# Nanobody substitutions against a CRM domain-containing protein

Target, a CRM domain-containing protein from Methanomicrobiaceae: MSRRELNKELNELKATVWIGKNGIGESTVEEIKRQIKDSGTIKIKWLRSTDVNPEDIADKTGSTLVQTRGRTMVLQKRKK

Starting nanobody, numbered sequentially along the chain: EVQLVESGGGLVQAGGSLRLSCVASGIPKISLLLAWYRQPPGNERDWVATILFDSTSYADSVKGRFTVSRDNAKNTLYLQMNSLEPEDTATYYCWDSIRGIWGQGTLVTVSS

In silico complex, binder last:
């Protein structure tokens, strides 16, 4: 079992949050938190024109950054 | 045809334990990203636990009581449920978000 196999599977995961031209606002951060609480793992996608820092989003949402690929990231609920 | 089949549900007294199984068929290898959900009677499905490769995460309501694991040789996902409470009564489903498939569910009833 390898990290490459995991990454290939995660590439097939559908995004459930899209970050548009208006960028990251408070409501988007709260929606990400809600989805992580409700499902444990999510994929986020953003537009080329949008300046997104995946590590910053993971920090703001209290989650673990699992993968970044192009303009997508996968976040997982942190263990407590 | 890929199918997920849950088993191991039943009636148990509060404080008891059960182990649920979810067996994948029609594929050589179960997905690395899998989850358990539950649907209490008359309510929506709620997330319970996720396993991503060997990393696990849990809903706050079950943390410390439930453990998710997998056996890749058997194409099986497990949910070990300890210290069961009446509020854990639900139909439990396994979910493969990569393939977009749900199992048929297994009923767990916890009596006081």
């Amino acid at each position: 079992m390898s990290r490459r196999e995991l990454n290939k599977e995660l590439n097939e995961l559908k995004a459930t949050v899209w970050i548009g031209k208006n960028g990251i606002g408070e409501s988007t951060v709260e929606e990400i938190k809600r989805q992580i609480k409700d499902s444990g793992t999510i994929k986020i996608k953003w537009l080329r024109s949008t300046d997104v820092n995946p590590e910053d989003i993971a920090d703001k949402t209290g989650s673990t950054l699992v993968q970044t690929r192009g303009r997508t990231m996968v976040l997982q609920k942190r263990k407590k | 045809e890929v199918q997920l089949v849950e088993s191991g549900g039943g009636l148990v007294q509060a404080g008891g334990s059960l182990r649920l199984s979810c067996v994948a068929s029609g594929i050589p290898k179960i997905s690395l990203l899998l989850a358990w959900y539950r649907q209490p009677p008359g309510n929506e499905r709620d997330w319970v636990a996720t396993i991503l490769f060997d990393s696990t995460s849990y809903a706050d309501s079950v943390k410390g009581r439930f453990t998710v694991s997998r056996d890749n040789a058997k194409n099986t996902l497990y949910l070990q449920m300890n210290s069961l409470e009446p509020e854990d009564t639900a139909t439990y489903y396994c979910w493969d978000s990569i393939r977009g498939i749900w199992g048929q569910g297994t009923l767990v009833t916890v009596s006081s």

All structures and outcomes here come from a structural model, so they are plausible predictions that no measurement has confirmed.

## L32T+I98M

How do threonine at position 32 in CDR1 and methionine at 98 in CDR3 affect the starting design?

Prediction: The variant ranks far lower, and the model cannot place it reliably. Binder Leu32 originally lies against target Met1, Glu5, Leu6 and Glu9, with a backbone hydrogen bond to Glu9, while binder Ile98 meets target Leu13. Either substitution could disturb this nonpolar fit.

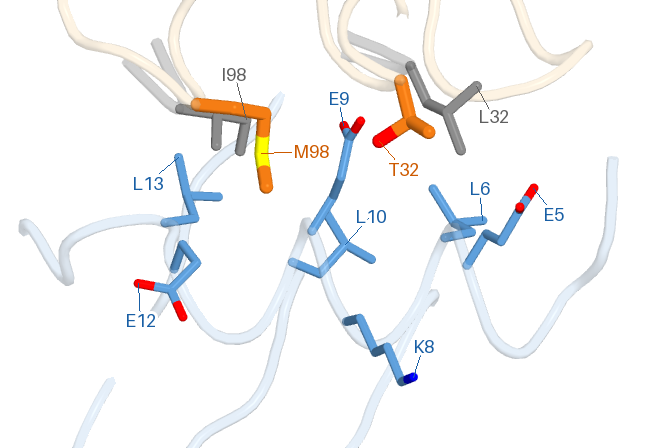
L32T+I98M overlaid on the earlier pose near target Leu6, Glu9 and Leu13, with old side chains gray, new ones orange and target residues blue. Only one of the repeated predictions is pictured each time, with dashes for its possible hydrogen bonds; the discussion ignores those that don't recur across predictions.

## S57V+S97N

What happens with valine at 57 in CDR2 and asparagine at 97 in CDR3?

Prediction: This pair ranks higher and becomes the best design so far. Both serines only graze the target, whereas Val57 rests against target Gln76 and Lys77, and Asn97 reaches target Leu13. The larger side chains probably fill space at the interface, outweighing binder Lys29's lost contact with target Met1.

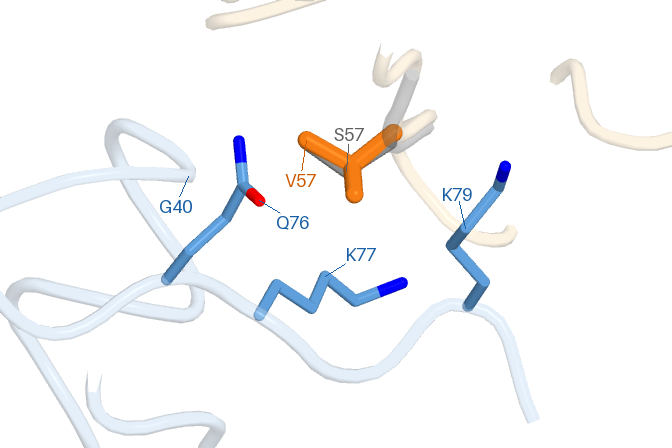
S57V beside target Gly40, Gln76 and Lys77.

## K29S+V57S

What if serine takes both position 29 in CDR1 and position 57?

Prediction: The design ranks much lower. Lys29's salt bridge to target Glu5 disappears, and Ser29 finds no lasting partner. Ser57 gives up valine's close fit with target Gln76 and Lys77. Serine is uncharged and probably too short for either job.

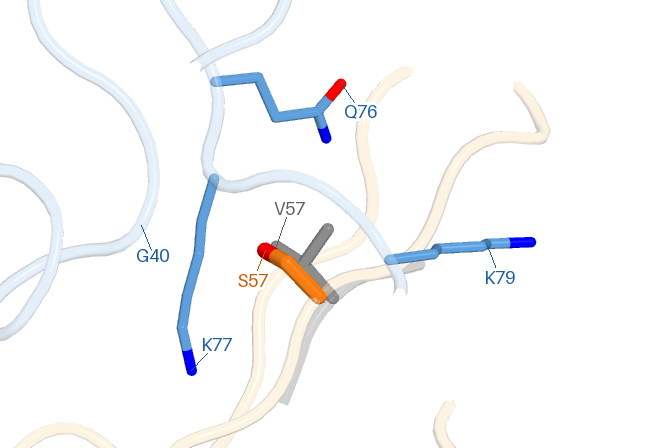
V57S beside target Gly40, Gln76 and Lys77.

## I30S+T56Y

How does the design fare with serine at 30 in CDR1 and tyrosine at 56 in CDR2?

Prediction: It ranks far lower. Before and after, position 30 only brushes target Glu9, and position 56 target Lys79. The losses occur elsewhere: binder Lys29's salt bridge, Leu52's contact with target Val66, and Lys63's hydrogen bond to the target's Lys79 backbone. The substitutions may act indirectly, through loop shape.

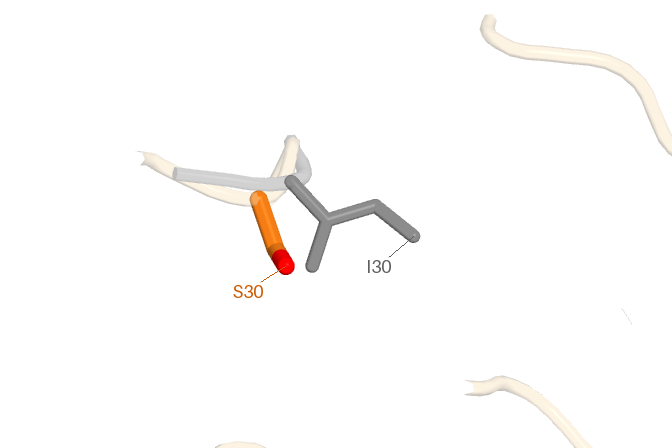
I30S, with no target residue near enough to draw.

## L32R+I98V

What follows from arginine at 32 and valine at 98?

Prediction: The variant ranks much lower, with no dependable binding pose. Arginine might seem suited to target Glu5 and Glu9, but the leucine it replaces also covers nonpolar Leu6. Valine shortens a side chain that reaches target Glu9 and Leu13. Either could be responsible.

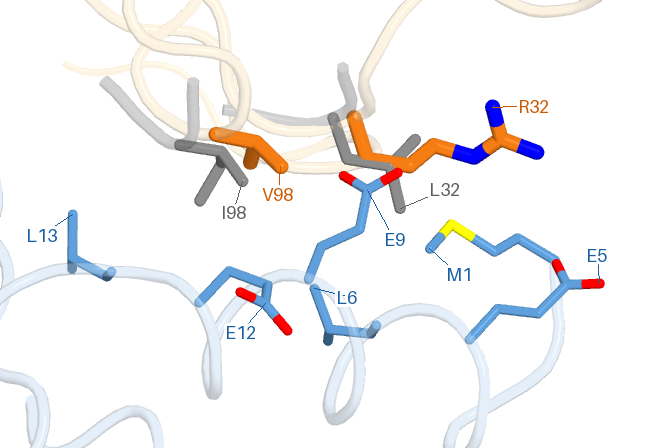
L32R+I98V near target Glu5, Leu6, Glu9 and Leu13.

## L32V+Y58K

What is the effect of valine at 32 with lysine at 58 in CDR2?

Prediction: Together they rank lower. Val32 keeps target Leu6 and the hydrogen bond to Glu9 but loses Met1 and Glu5. Lys58 preserves tyrosine's backbone hydrogen bond to target Lys77, though it adds positive charge near that lysine. Binder Lys29's salt bridge and Lys63's bond to target Lys79 also go, so several causes are possible.

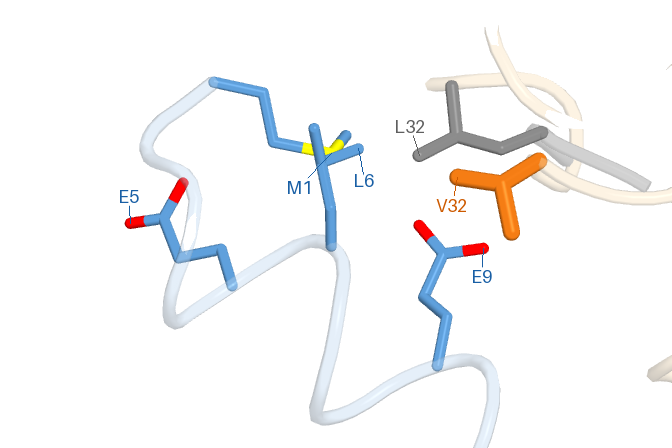
L32V beside target Met1, Glu5, Leu6 and Glu9.

## N97G+I98L

How does CDR3 respond to glycine at 97 and leucine at 98?

Prediction: This variant ranks far lower. Both positions lose their hold on target Leu13, although Leu98 still meets Glu9. Binder Leu33 leaves target Thr41, and binder Leu52 trades target Val66 for Leu10. These shifts suggest that CDR3's shape influences how the other loops sit.

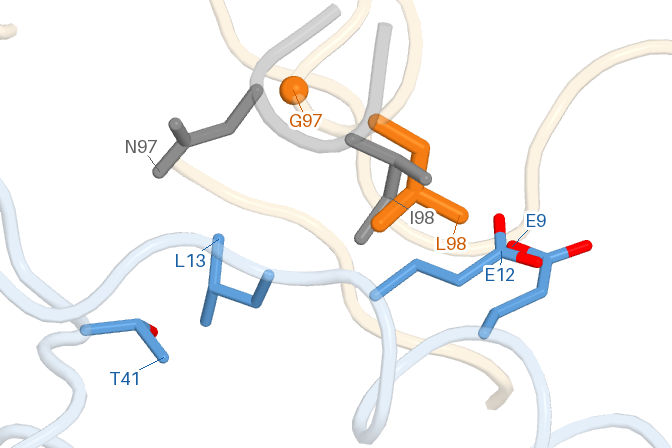
N97G+I98L near target Glu9, Glu12, Leu13 and Thr41.

## F53L+Y58D

What happens when CDR2 takes leucine at 53 and aspartate at 58?

Prediction: The result ranks higher and is the new best design so far. Leu53 keeps phenylalanine's contact with target Leu6 and exchanges Met1 for Ser2. Asp58 retains the backbone hydrogen bond to target Lys77, while binder Lys63 loses its bond to Lys79. A negative charge may suit this lysine-rich end of the target, though Asp58 shows no salt bridge and Leu53 could equally explain the gain.

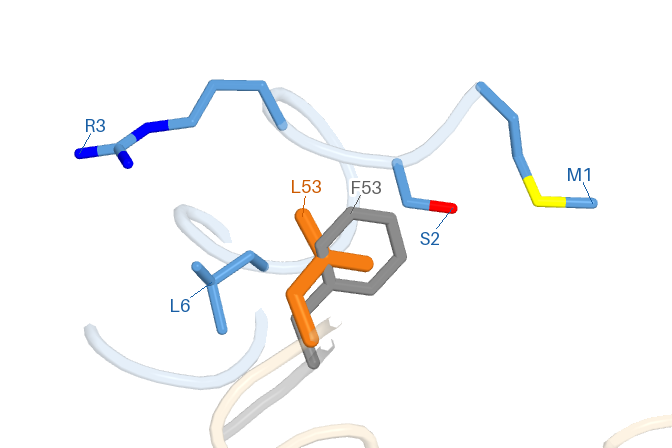
F53L beside target Met1, Ser2, Arg3 and Leu6.

## K29H+D58Q

Where do histidine at 29 and glutamine at 58 leave the design?

Prediction: They rank lower than the best design so far. His29, shorter than lysine and usually neutral, loses the salt bridge to target Glu5 and holds no other contact. Gln58 keeps the backbone bond to target Lys77. Removing either charge may weaken the electrostatic match.

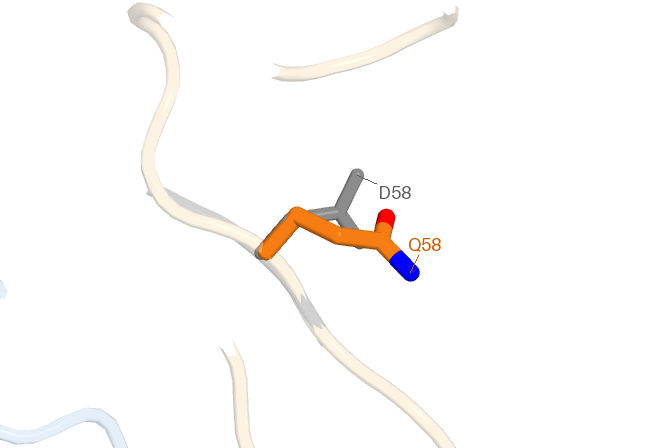
D58Q, with no target residue within drawing range.

## L32P+V57P

What does proline do at both 32 and 57?

Prediction: The variant ranks much lower. Pro32 lies against target Met1, Leu6 and Glu9 but loses Glu5 and, lacking an amide hydrogen, the backbone bond to Glu9. Pro57 keeps target Gln76 and Lys77, and binder Thr56 gains a hydrogen bond to target Lys79. The missing backbone bond is a likely cost, though either proline could also strain its loop.

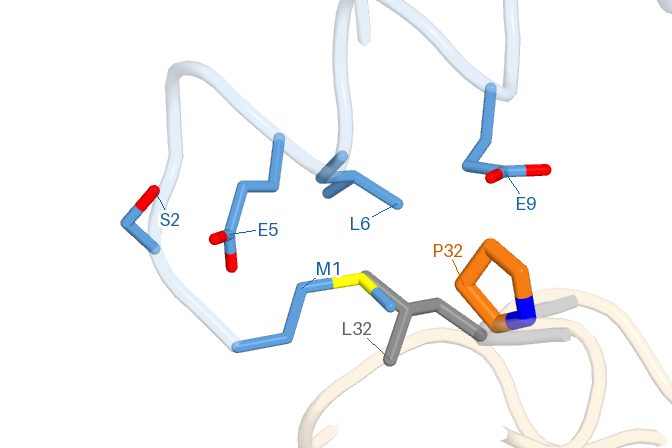
L32P beside target Met1, Glu5, Leu6 and Glu9.

## L32I+D58Y

How does isoleucine at 32 combine with tyrosine at 58?

Prediction: The combination ranks lower. Ile32 keeps target Leu6 and the bond to Glu9, gaining Met1 and Leu10 while losing Glu5. Tyr58 maintains the backbone bond to target Lys77. The contacts alone do not explain the drop, which may reflect isoleucine's different branching or the loss of aspartate's charge.

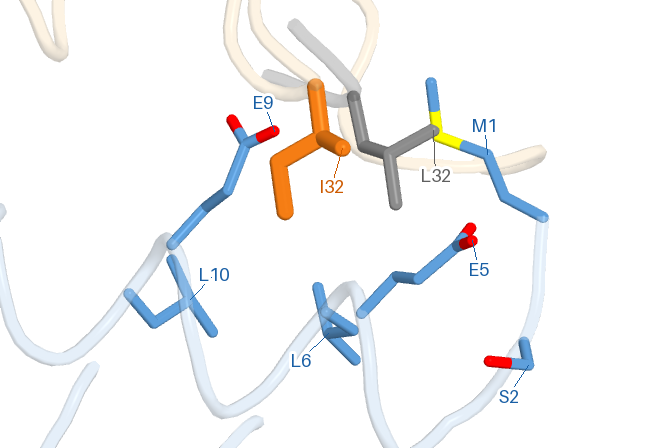
L32I beside target Met1, Glu5, Leu6, Glu9 and Leu10.

## L33F+N97G

What comes of phenylalanine at 33 in CDR1 with glycine at 97?

Prediction: The ranking is about level, and the best design so far stays in place. Phe33 meets target Leu13 and Thr41 just as leucine does, suggesting room for a larger nonpolar group. Binder positions 97 and 98 both loosen from Leu13. Because glycine is tolerated here, it may not by itself account for the fall with N97G+I98L.

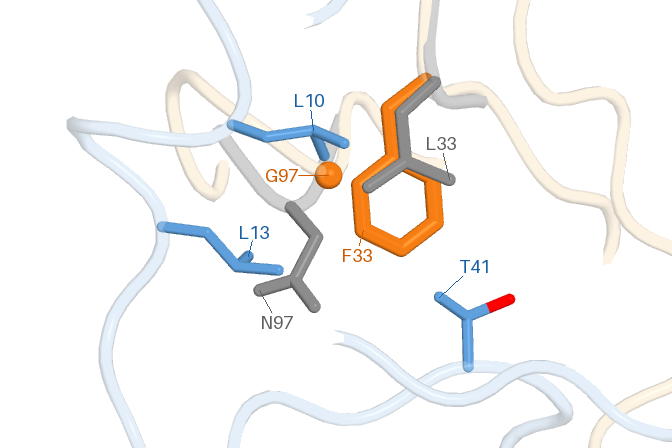
L33F+N97G near target Leu10, Leu13 and Thr41.

## L33E+S55R

How does the design handle glutamate at 33 and arginine at 55 in CDR2?

Prediction: It ranks far lower, and its placement on the target becomes uncertain. Glutamate puts a charge where Leu33 sits against target Leu13 and Thr41, a probably unfavorable exchange. Arginine replaces a small serine that hydrogen-bonds to target Gln76, and may crowd that site.

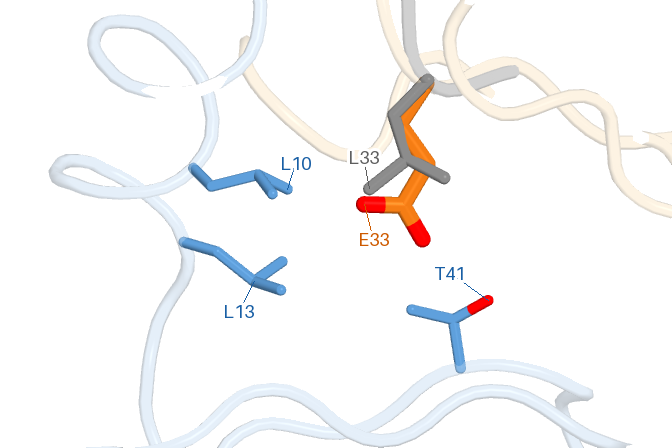
L33E overlaid on the earlier pose near target Leu10, Leu13 and Thr41.

## K29R+L34A

What happens with arginine at 29 and alanine at 34, both in CDR1?

Prediction: This variant ranks higher and takes over as the best design so far. Arg29 forms a salt bridge with target Glu9 in place of lysine's bridge to Glu5, a turn further along the helix. Position 34 has no persistent target contact either way. Binder Ile98 gains target Leu10, while Asn97 loses Leu13. The new charge pairing may help, as may an indirect adjustment around the smaller alanine.

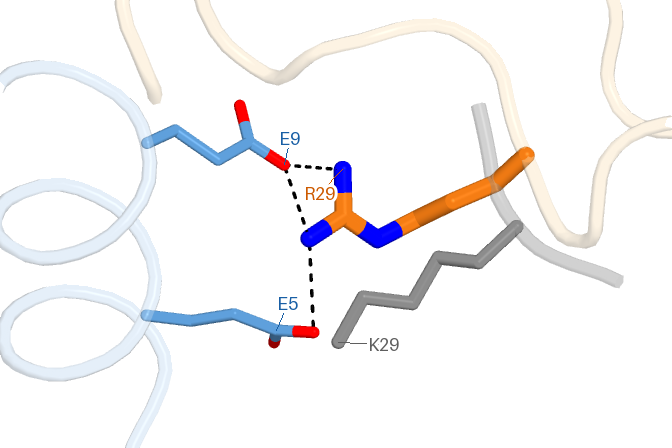
K29R beside target Glu5 and Glu9.

## L33Q+T56W

What is the outcome of glutamine at 33 with tryptophan at 56?

Prediction: The pair ranks much lower. Leu33 nestles against target Leu10, Leu13 and Thr41, whereas Gln33 only skims Glu9, Leu10 and Leu13. Binder Ile98 also loses Leu10. Trp56, like threonine, hardly reaches target Lys79. A polar amide probably suits the leucine patch poorly, though tryptophan's bulk may contribute.

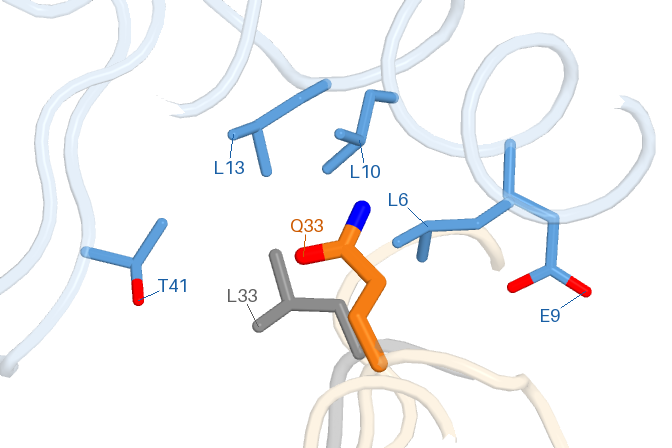
L33Q near target Glu9, Leu10, Leu13 and Thr41.

## L33I+L52Q

How do isoleucine at 33 and glutamine at 52 in CDR2 change things?

Prediction: The design ranks far lower. Ile33 keeps target Leu10 and Leu13 and adds Leu6 and Glu9, including a backbone hydrogen bond to Glu9, but leaves Thr41. Gln52 exchanges leucine's packing against target Leu6, Val66 and Gln76 for hydrogen bonds to Thr41 and Gln76. Binder Leu53 loses target Ser2, and Ile98 loses Leu10. The new polar bonds apparently cannot offset the disrupted nonpolar fit.

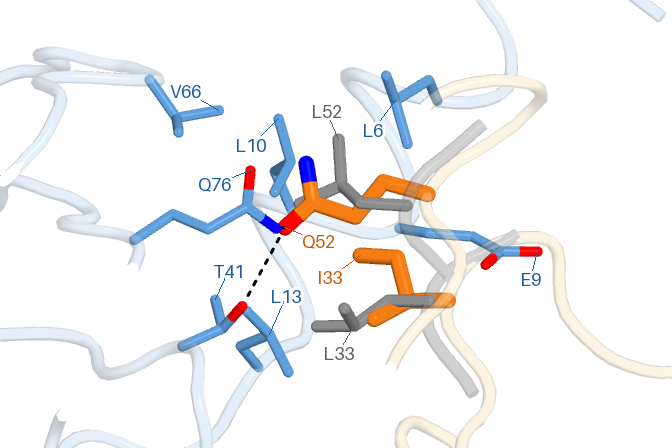
L33I+L52Q near target Leu6, Leu10, Leu13, Thr41, Val66 and Gln76.

## The final design

The best design overall carries K29R+L34A+F53L+S57V+Y58D+S97N. It ranks far higher than the start and has a confidently modelled interface.

Final sequence: EVQLVESGGGLVQAGGSLRLSCVASGIPRISLLAAWYRQPPGNERDWVATILLDSTVDADSVKGRFTVSRDNAKNTLYLQMNSLEPEDTATYYCWDNIRGIWGQGTLVTVSS

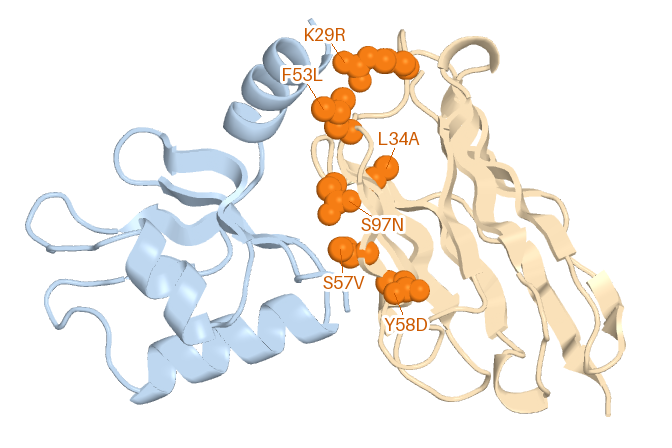
The final complex, with the target pale blue, the binder pale orange and side chains that differ from the start as orange spheres.

## What this target wants from a binder

The predictions favor nonpolar side chains over target Leu6, Leu10, Leu13 and Val66, supplied by binder Leu32, Leu33, Leu52, Leu53 and Ile98. Every variant replacing Leu32 or Ile98 ranks lower, while position 33 appears to accept phenylalanine. Target Glu9 is a central polar partner, engaging Leu32's backbone and a long, positive side chain at binder position 29.

Around target Gln76 and Lys77, the favored design has valine at 57, a backbone hydrogen bond from Asp58 and a salt bridge from framework Asp60. Framework Trp47 covers target Asp38 through Gly40 and Lys77, and hydrogen-bonds to Ser39's backbone. Neither framework residue is varied, so their importance is inferred from contacts alone.

The predictions disfavor polar or charged side chains at binder positions 32, 33 and 52, proline at 32, loss of the charge at 29, and large aromatics at 56. Because every variant pairs its substitutions, these preferences are inferences, and none is an isolated effect.